A tryptophan juts from a helix of the archaeal large ribosomal subunit protein eL31, offering a broad, flat ring for a binder to lean on. That protein is our target, and the binder is a 124-residue nanobody.

Target sequence: MERVYTVPLGRAWNAQGYRRSEKAMTLLKEFTKRHMKPTEIVIDTAVNEAIWARGIYKPPRKIRVKMTRDGEGVVTVTMAEGEG

Starting nanobody: QVQLVESGGGLVQAGGSLRLSCAASGFTVSTSFMGWYRQAPGKQRELVAAILSSGKTFYGDSVKGRFTISRGNAKNTVYLQMNSLSVEDTAVYYCARYKYRFGVDDGDESNYYWGQGTQVTVSS

The predicted pose of the binder on its target:
Amino acid sequence: MERVYTVPLGRAWNAQGYRRSEKAMTLLKEFTKRHMKPTEIVIDTAVNEAIWARGIYKPPRKIRVKMTRDGEGVVTVTMAEGEG
Amino acid sequence: QVQLVESGGGLVQAGGSLRLSCAASGFTVSTSFMGWYRQAPGKQRELVAAILSSGKTFYGDSVKGRFTISRGNAKNTVYLQMNSLSVEDTAVYYCARYKYRFGVDDGDESNYYWGQGTQVTVSS
Repeated sequence: MERVYTVPLGRAWNAQGYRRSEKAMTLLKEFTKRHMKPTEIVIDTAVNEAIWARGIYKPPRKIRVKMTRDGEGVVTVTMAEGEG
Repeated sequence: QVQLVESGGGLVQAGGSLRLSCAASGFTVSTSFMGWYRQAPGKQRELVAAILSSGKTFYGDSVKGRFTISRGNAKNTVYLQMNSLSVEDTAVYYCARYKYRFGVDDGDESNYYWGQGTQVTVSS
């Protein structure tokens, strides 16, 4: 099963500045849990780099990702190709 | 199995320098998101420096210009060069590697593999 989402990450900016990009990663995981009901989540390194691209303090307010769920319930989160 | 072993901590005079090392095994440093965190007594653990798999580096505001994260790919090691140290830099310093595979019940602190930590003490 494969879905494309625009994941809102703006709530990460409510965290203390030095924790914002970490909070953005947490929000992405929480979104994935809620929408894909995984047994396990795998975040591709490209997604990680996109969230940290502007440093510790400046995560994107949203990120467009593809979530692919396999037969075991493992959800892999990758960057979407930008089709929208 | 992922292992991270920090070394290079110790006692140093204010204004001095130290270089921390994090020897890694079970993964390749040059293709990993690595970081240094620190925790002073009574404070929350904070990110000090990070290096992405691309090689791009980031620093906390309190250490920018004074600390440098780097990696030695031949030695599979991450370094933290710390210059112009002050008493406020006294903490246990931890090497970390970001995980990209998570169980659904994992908490935030399970986002990383952690080393054992190395103590840095800056005397006035």

Every structure and every change in binding here is computed, not measured. Residues are numbered sequentially along each chain, without an antibody numbering scheme.

In the starting model, the target's tryptophan, W52, is surrounded by binder residues F33, L47, L52 and F58. The nanobody's CDR2 loop hydrogen-bonds to target E49, while CDR3 pairs its backbone with the target strand carrying I41 and I43. Each step makes one substitution in the best binder so far, the incumbent.

Step 1. In what direction, if any, does F33A in CDR1 move predicted binding?

Result: Downward. F33 rests against target N48 and W52, and with alanine there the nanobody cannot be placed with confidence. A methyl group probably leaves too much of the ring's space empty. F33 stays.

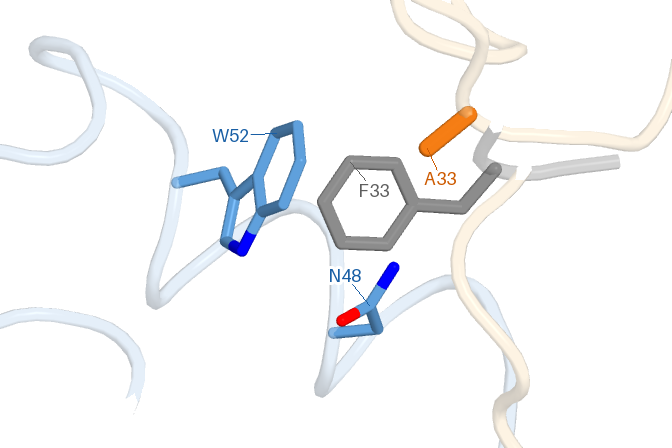
F33A beside target N48 and W52, with the old side chain in gray, the new one in orange and target residues in blue. Here and below, any dashes link polar atoms that lie close in one sampled model; some don't hold up in repeat predictions, and the text doesn't count them.

Step 2. Is the D108Y variant, changed in CDR3, expected to bind worse?

Result: No, about equally. The aspartate has no steady partner on the target, and the tyrosine only grazes target T26. The large ring apparently finds little to do, and the incumbent stands.

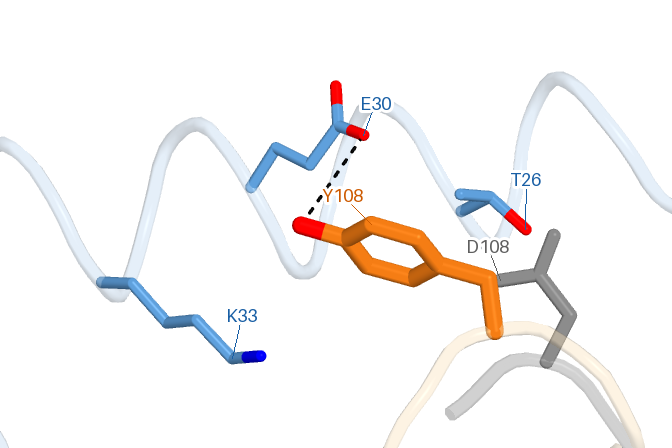
D108Y with target T26, E30 and K33.

Step 3. Would D108N make predicted binding worse or better?

Result: Neither. Asparagine keeps the shape without the charge, and it too finds no lasting contact. Elsewhere, binder F58 slips off target A53 and binder V104 stops leaning on target K33, at no evident cost. The substitution is not kept.

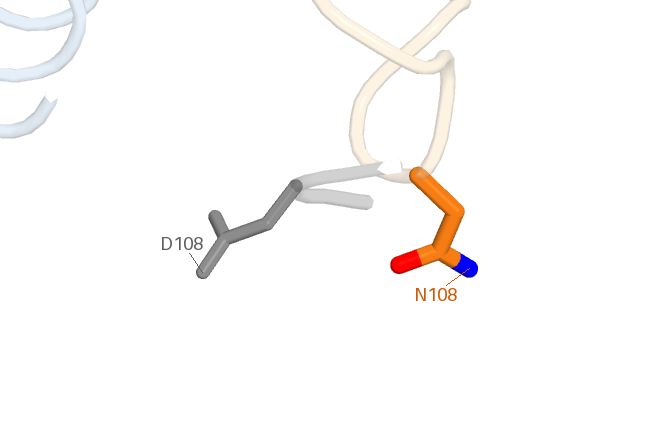
D108N, with the old binder laid onto the new pose and no target residue close enough to draw.

Step 4. Does D108T undermine the incumbent's modelled binding?

Result: No, it keeps pace. Threonine also fails to engage the target, while binder F33 and F58 lose touch with target N48 and A53, respectively. Position 108 seems indifferent to these side chains at this stage, and it remains aspartate.

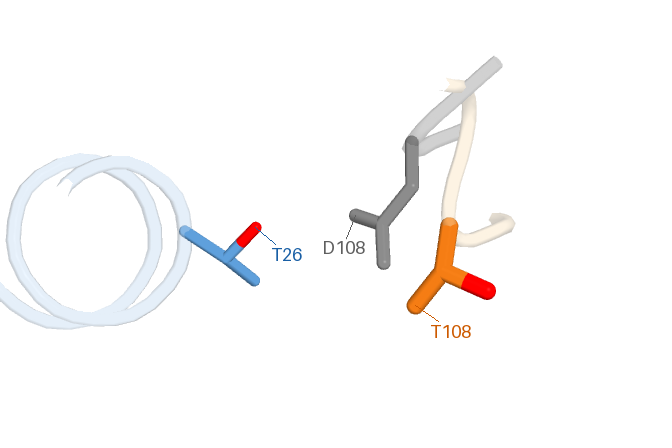
D108T with target T26.

Step 5. What is the verdict on F102L in CDR3: a help, a hindrance or neither for predicted binding?

Result: A help. Phenylalanine lies against target K29 and I43. Leucine keeps the K29 contact and the backbone hydrogen bond to target I41 but gives up I43, and binder V104 loses its backbone bond to target T39. Those losses do not explain the gain, though a smaller side chain may fit more easily beside the lysine. F102L joins the incumbent.

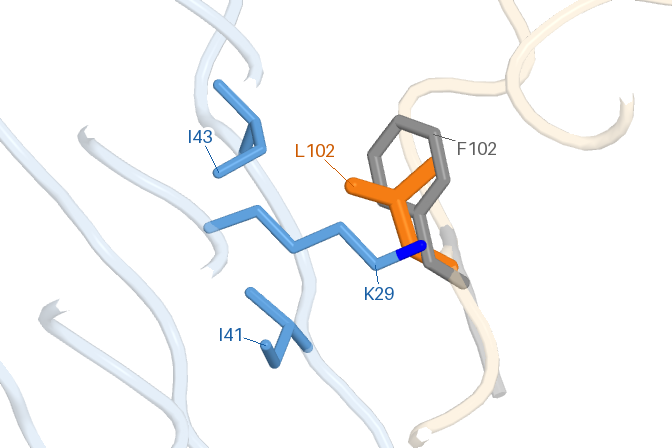
F102L with target K29, I41 and I43.

Step 6. Which way, if any, does Y98I in CDR3 shift computed binding?

Result: Downward. Tyrosine sits against target M25, whereas isoleucine meets target N48 instead. Binder F33 also comes away from that asparagine, and binder L102 from target K29. A short, branched side chain seems a poor substitute for a ring that reaches the methionine, so Y98 stays.

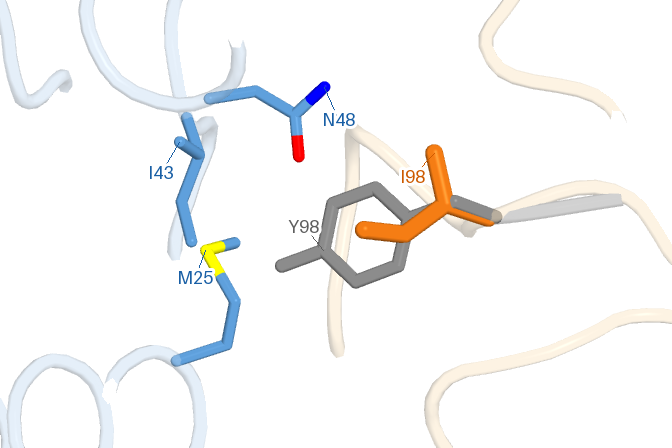
Y98I with target M25, I43 and N48.

Step 7. Is the N111D variant, also changed in CDR3, predicted to bind worse?

Result: No, far better. A hydrogen bond to target K29 becomes a salt bridge. Aspartate is nearly the same shape as asparagine, so the likely benefit is a negative charge placed where the lysine already reaches. Binder V104 also gains contact with target E40, while binder F33 loses target N48. N111D is carried forward with F102L.

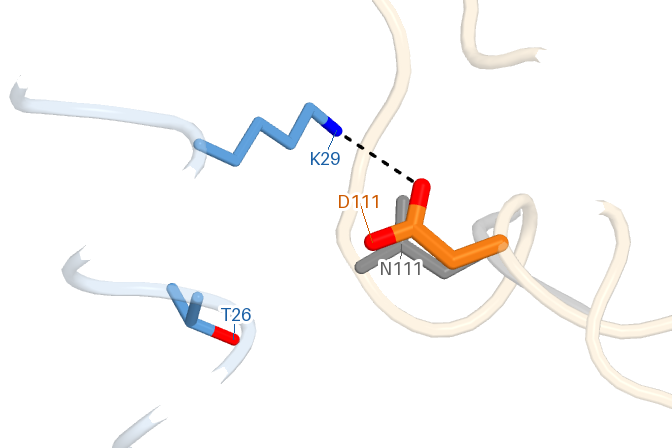
N111D with target T26 and K29.

Step 8. Would S53D in CDR2 make this a worse or a better binder in the model?

Result: Worse. The serine's backbone hydrogen-bonds to target E49. Aspartate loses that bond, touches target T45 and brings its negative charge close to the glutamate. Repulsion probably outweighs the contacts gained elsewhere, by binder F33 with target N48 and by binder Y100 with target I43 and N48. S53 is retained.

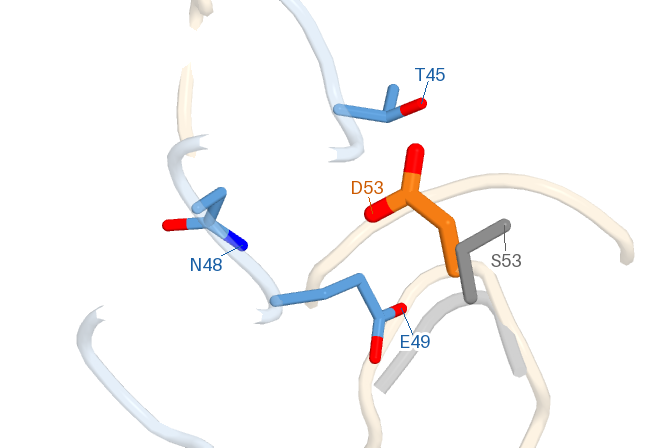
S53D with target T45, N48 and E49.

Step 9. Does F33L weaken the incumbent's predicted hold on the target?

Result: Yes, it weakens it. Phenylalanine now touches only target W52. Leucine touches that residue and target N48, to which binder Y100 also gains a hydrogen bond, so the contacts do not explain the drop. Since alanine falls short too, a flat aromatic ring may best suit the tryptophan. F33 stays.

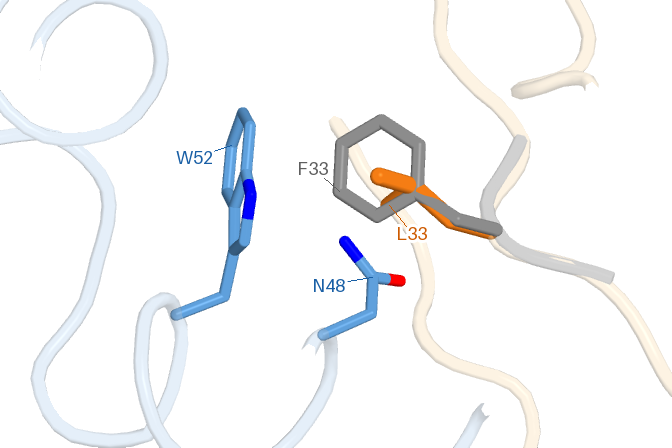
F33L with target N48 and W52.

Step 10. Is Y100L in CDR3 a help, a hindrance or neither for expected binding?

Result: A large hindrance. Leucine preserves the backbone bond to target I43 and the contacts with target T45 and N48, and even adds packing against I43. Binder D108, which by now rests on target T26, loses that contact. This hardly accounts for so large a fall, but the broad tyrosine ring may cover the surface better. The incumbent keeps Y100.

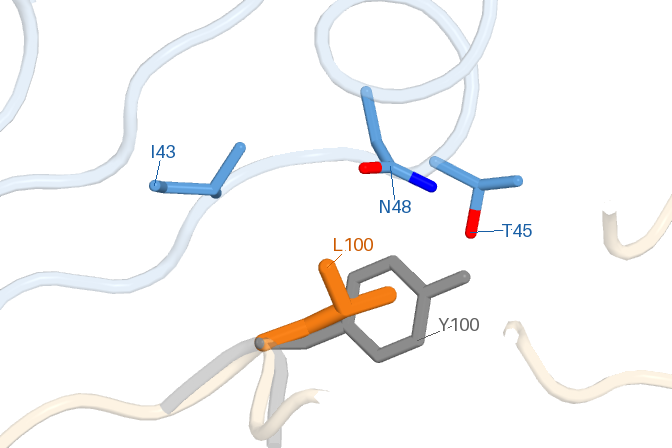
Y100L with target I43, T45 and N48.

Step 11. In what direction, if any, does Y98S move predicted binding?

Result: Sharply downward. In this incumbent the tyrosine spans target M25, I43 and N48, and the serine variant has no reliable modelled position on the target. A small polar side chain presumably cannot cover this largely hydrophobic patch, and the substitution is dropped.

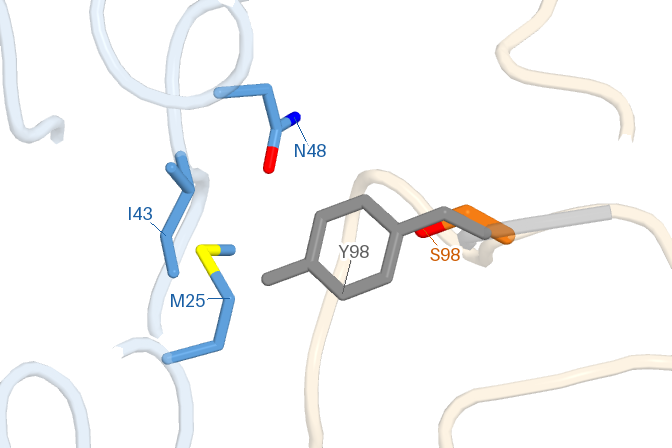
Y98S with target M25, I43 and N48.

Step 12. Is the D111E variant expected to bind worse?

Result: Yes, far worse. Glutamate still forms the salt bridge with target K29 and adds a hydrogen bond to target T26, while binder D108 loses its own bond to that threonine. With the charge unchanged, the extra length is the likely problem, perhaps because it unsettles the loop. D111 remains.

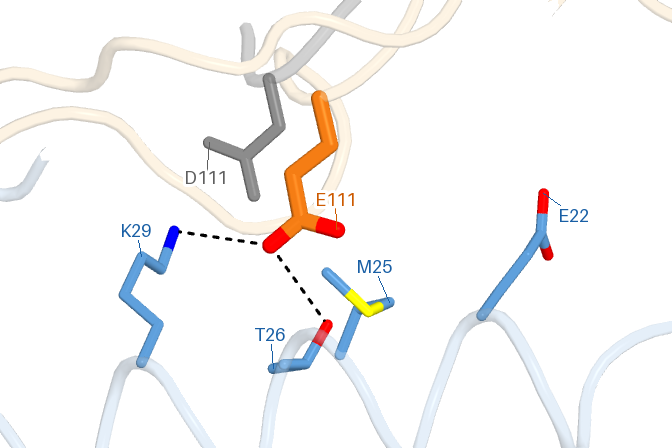
D111E with target E22, M25, T26 and K29.

Step 13. Would Y59F in CDR2 leave computed binding worse or better?

Result: Neither. Both rings only brush target I56 and Y57, so the tyrosine's hydroxyl appears to add little at this edge of the interface. The incumbent is unchanged.

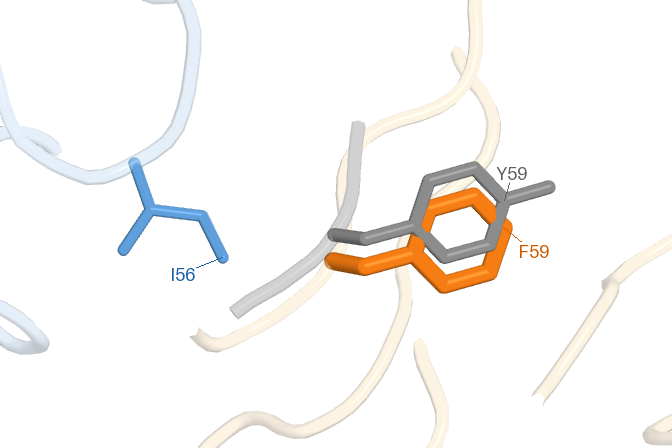
Y59F with target I56.

Step 14. Does Y98I, now tried with D111 in place, undermine the incumbent's predicted binding?

Result: Yes, severely. Tyrosine's packing across target M25, I43 and N48 gives way to glancing contact with M25 and N48. Taken with the earlier substitutions here, this suggests that hydrophobicity alone is not enough and that the ring's reach matters. Y98 stays.

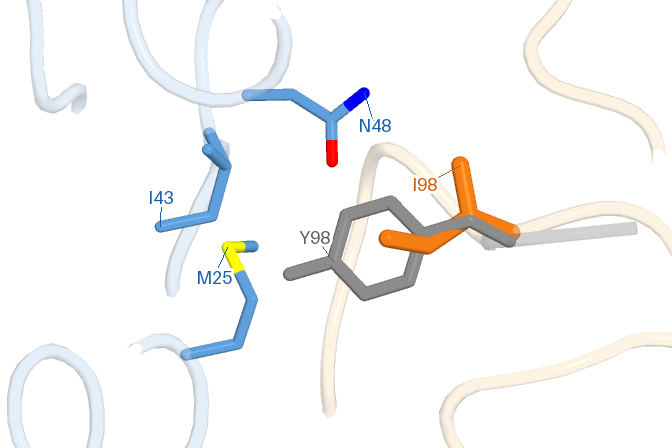
Y98I with target M25, I43 and N48.

Step 15. What is the verdict on F58V in CDR2: a help, a hindrance or neither for modelled binding?

Result: A help. Valine nestles against target W52, G55 and I56, the same partners that phenylalanine has, so the contacts leave the gain unexplained. A compact hydrophobic group may simply fit better where the target's helix turns into a loop. F58V enters the incumbent.

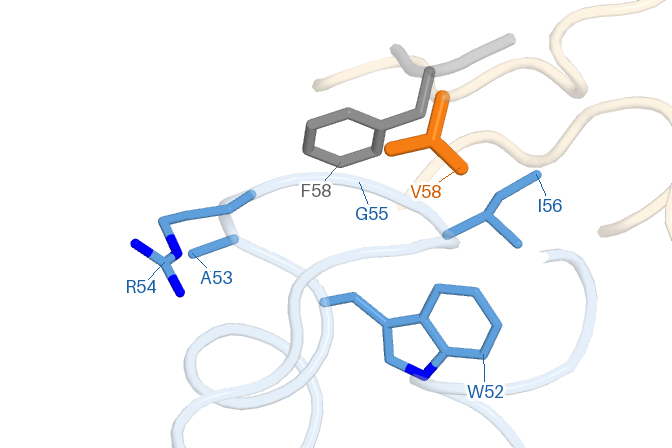
F58V with target W52, G55, I56 and their neighbors.

Step 16. Which way, if any, does L52Y in CDR2 push predicted binding?

Result: Steeply downward. The binder's leucine lies against target E49 and W52, and tyrosine yields no dependable model of the complex. The larger ring may be too bulky for the space, although there is no trustworthy structure to confirm it. L52 stays.

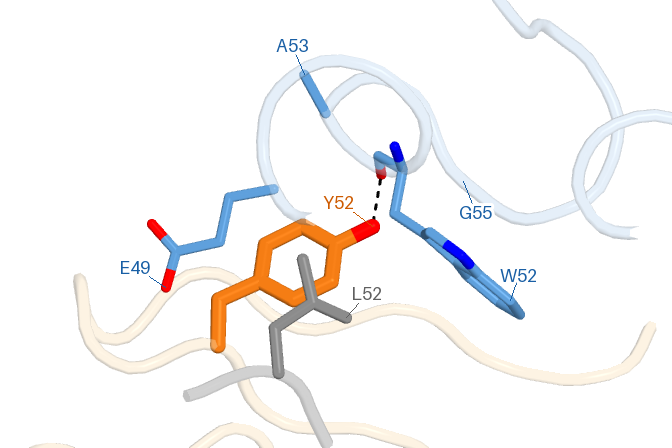
L52Y with target E49, W52, A53 and G55.

The best design overall carries F58V, F102L and N111D, and it is predicted to bind far better than the starting nanobody, with a confidently modelled interface.

Final sequence: QVQLVESGGGLVQAGGSLRLSCAASGFTVSTSFMGWYRQAPGKQRELVAAILSSGKTVYGDSVKGRFTISRGNAKNTVYLQMNSLSVEDTAVYYCARYKYRLGVDDGDESDYYWGQGTQVTVSS

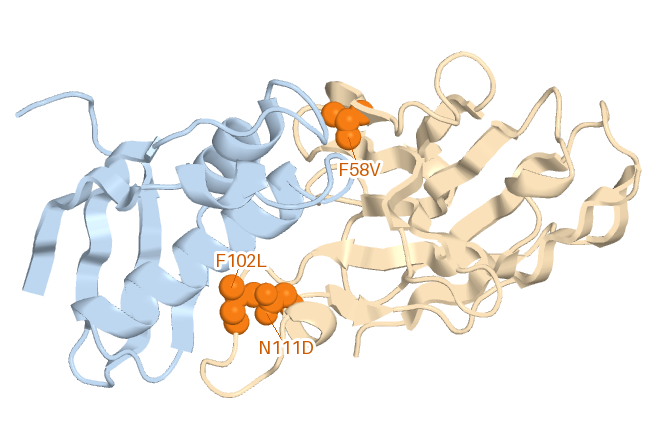
The whole final complex, with the target in pale blue, the binder in pale orange and the side chains that differ from the start as orange spheres.

So what does this target want? Around its W52, the predictions favor hydrophobic binder side chains of particular sizes: phenylalanine at 33, leucine at 52 and a compact valine at 58. Across target M25, I43, T45 and N48, they favor tyrosines at binder positions 98 and 100, with the CDR3 backbone paired along the target strand. Target K29 is best served by the binder's leucine at 102 and, above all, its aspartate at 111.

Binder positions 59 and 108 tolerate the substitutions tried, although 108 is varied only before it engages target T26 and K29. The predictions argue against an acid at binder position 53, next to target E49, against a longer acid at 111 and against tyrosine at 52. They also disfavor trading the rings at 33, 98 and 100 for smaller side chains, even where the replacement appears to touch just as much of the target.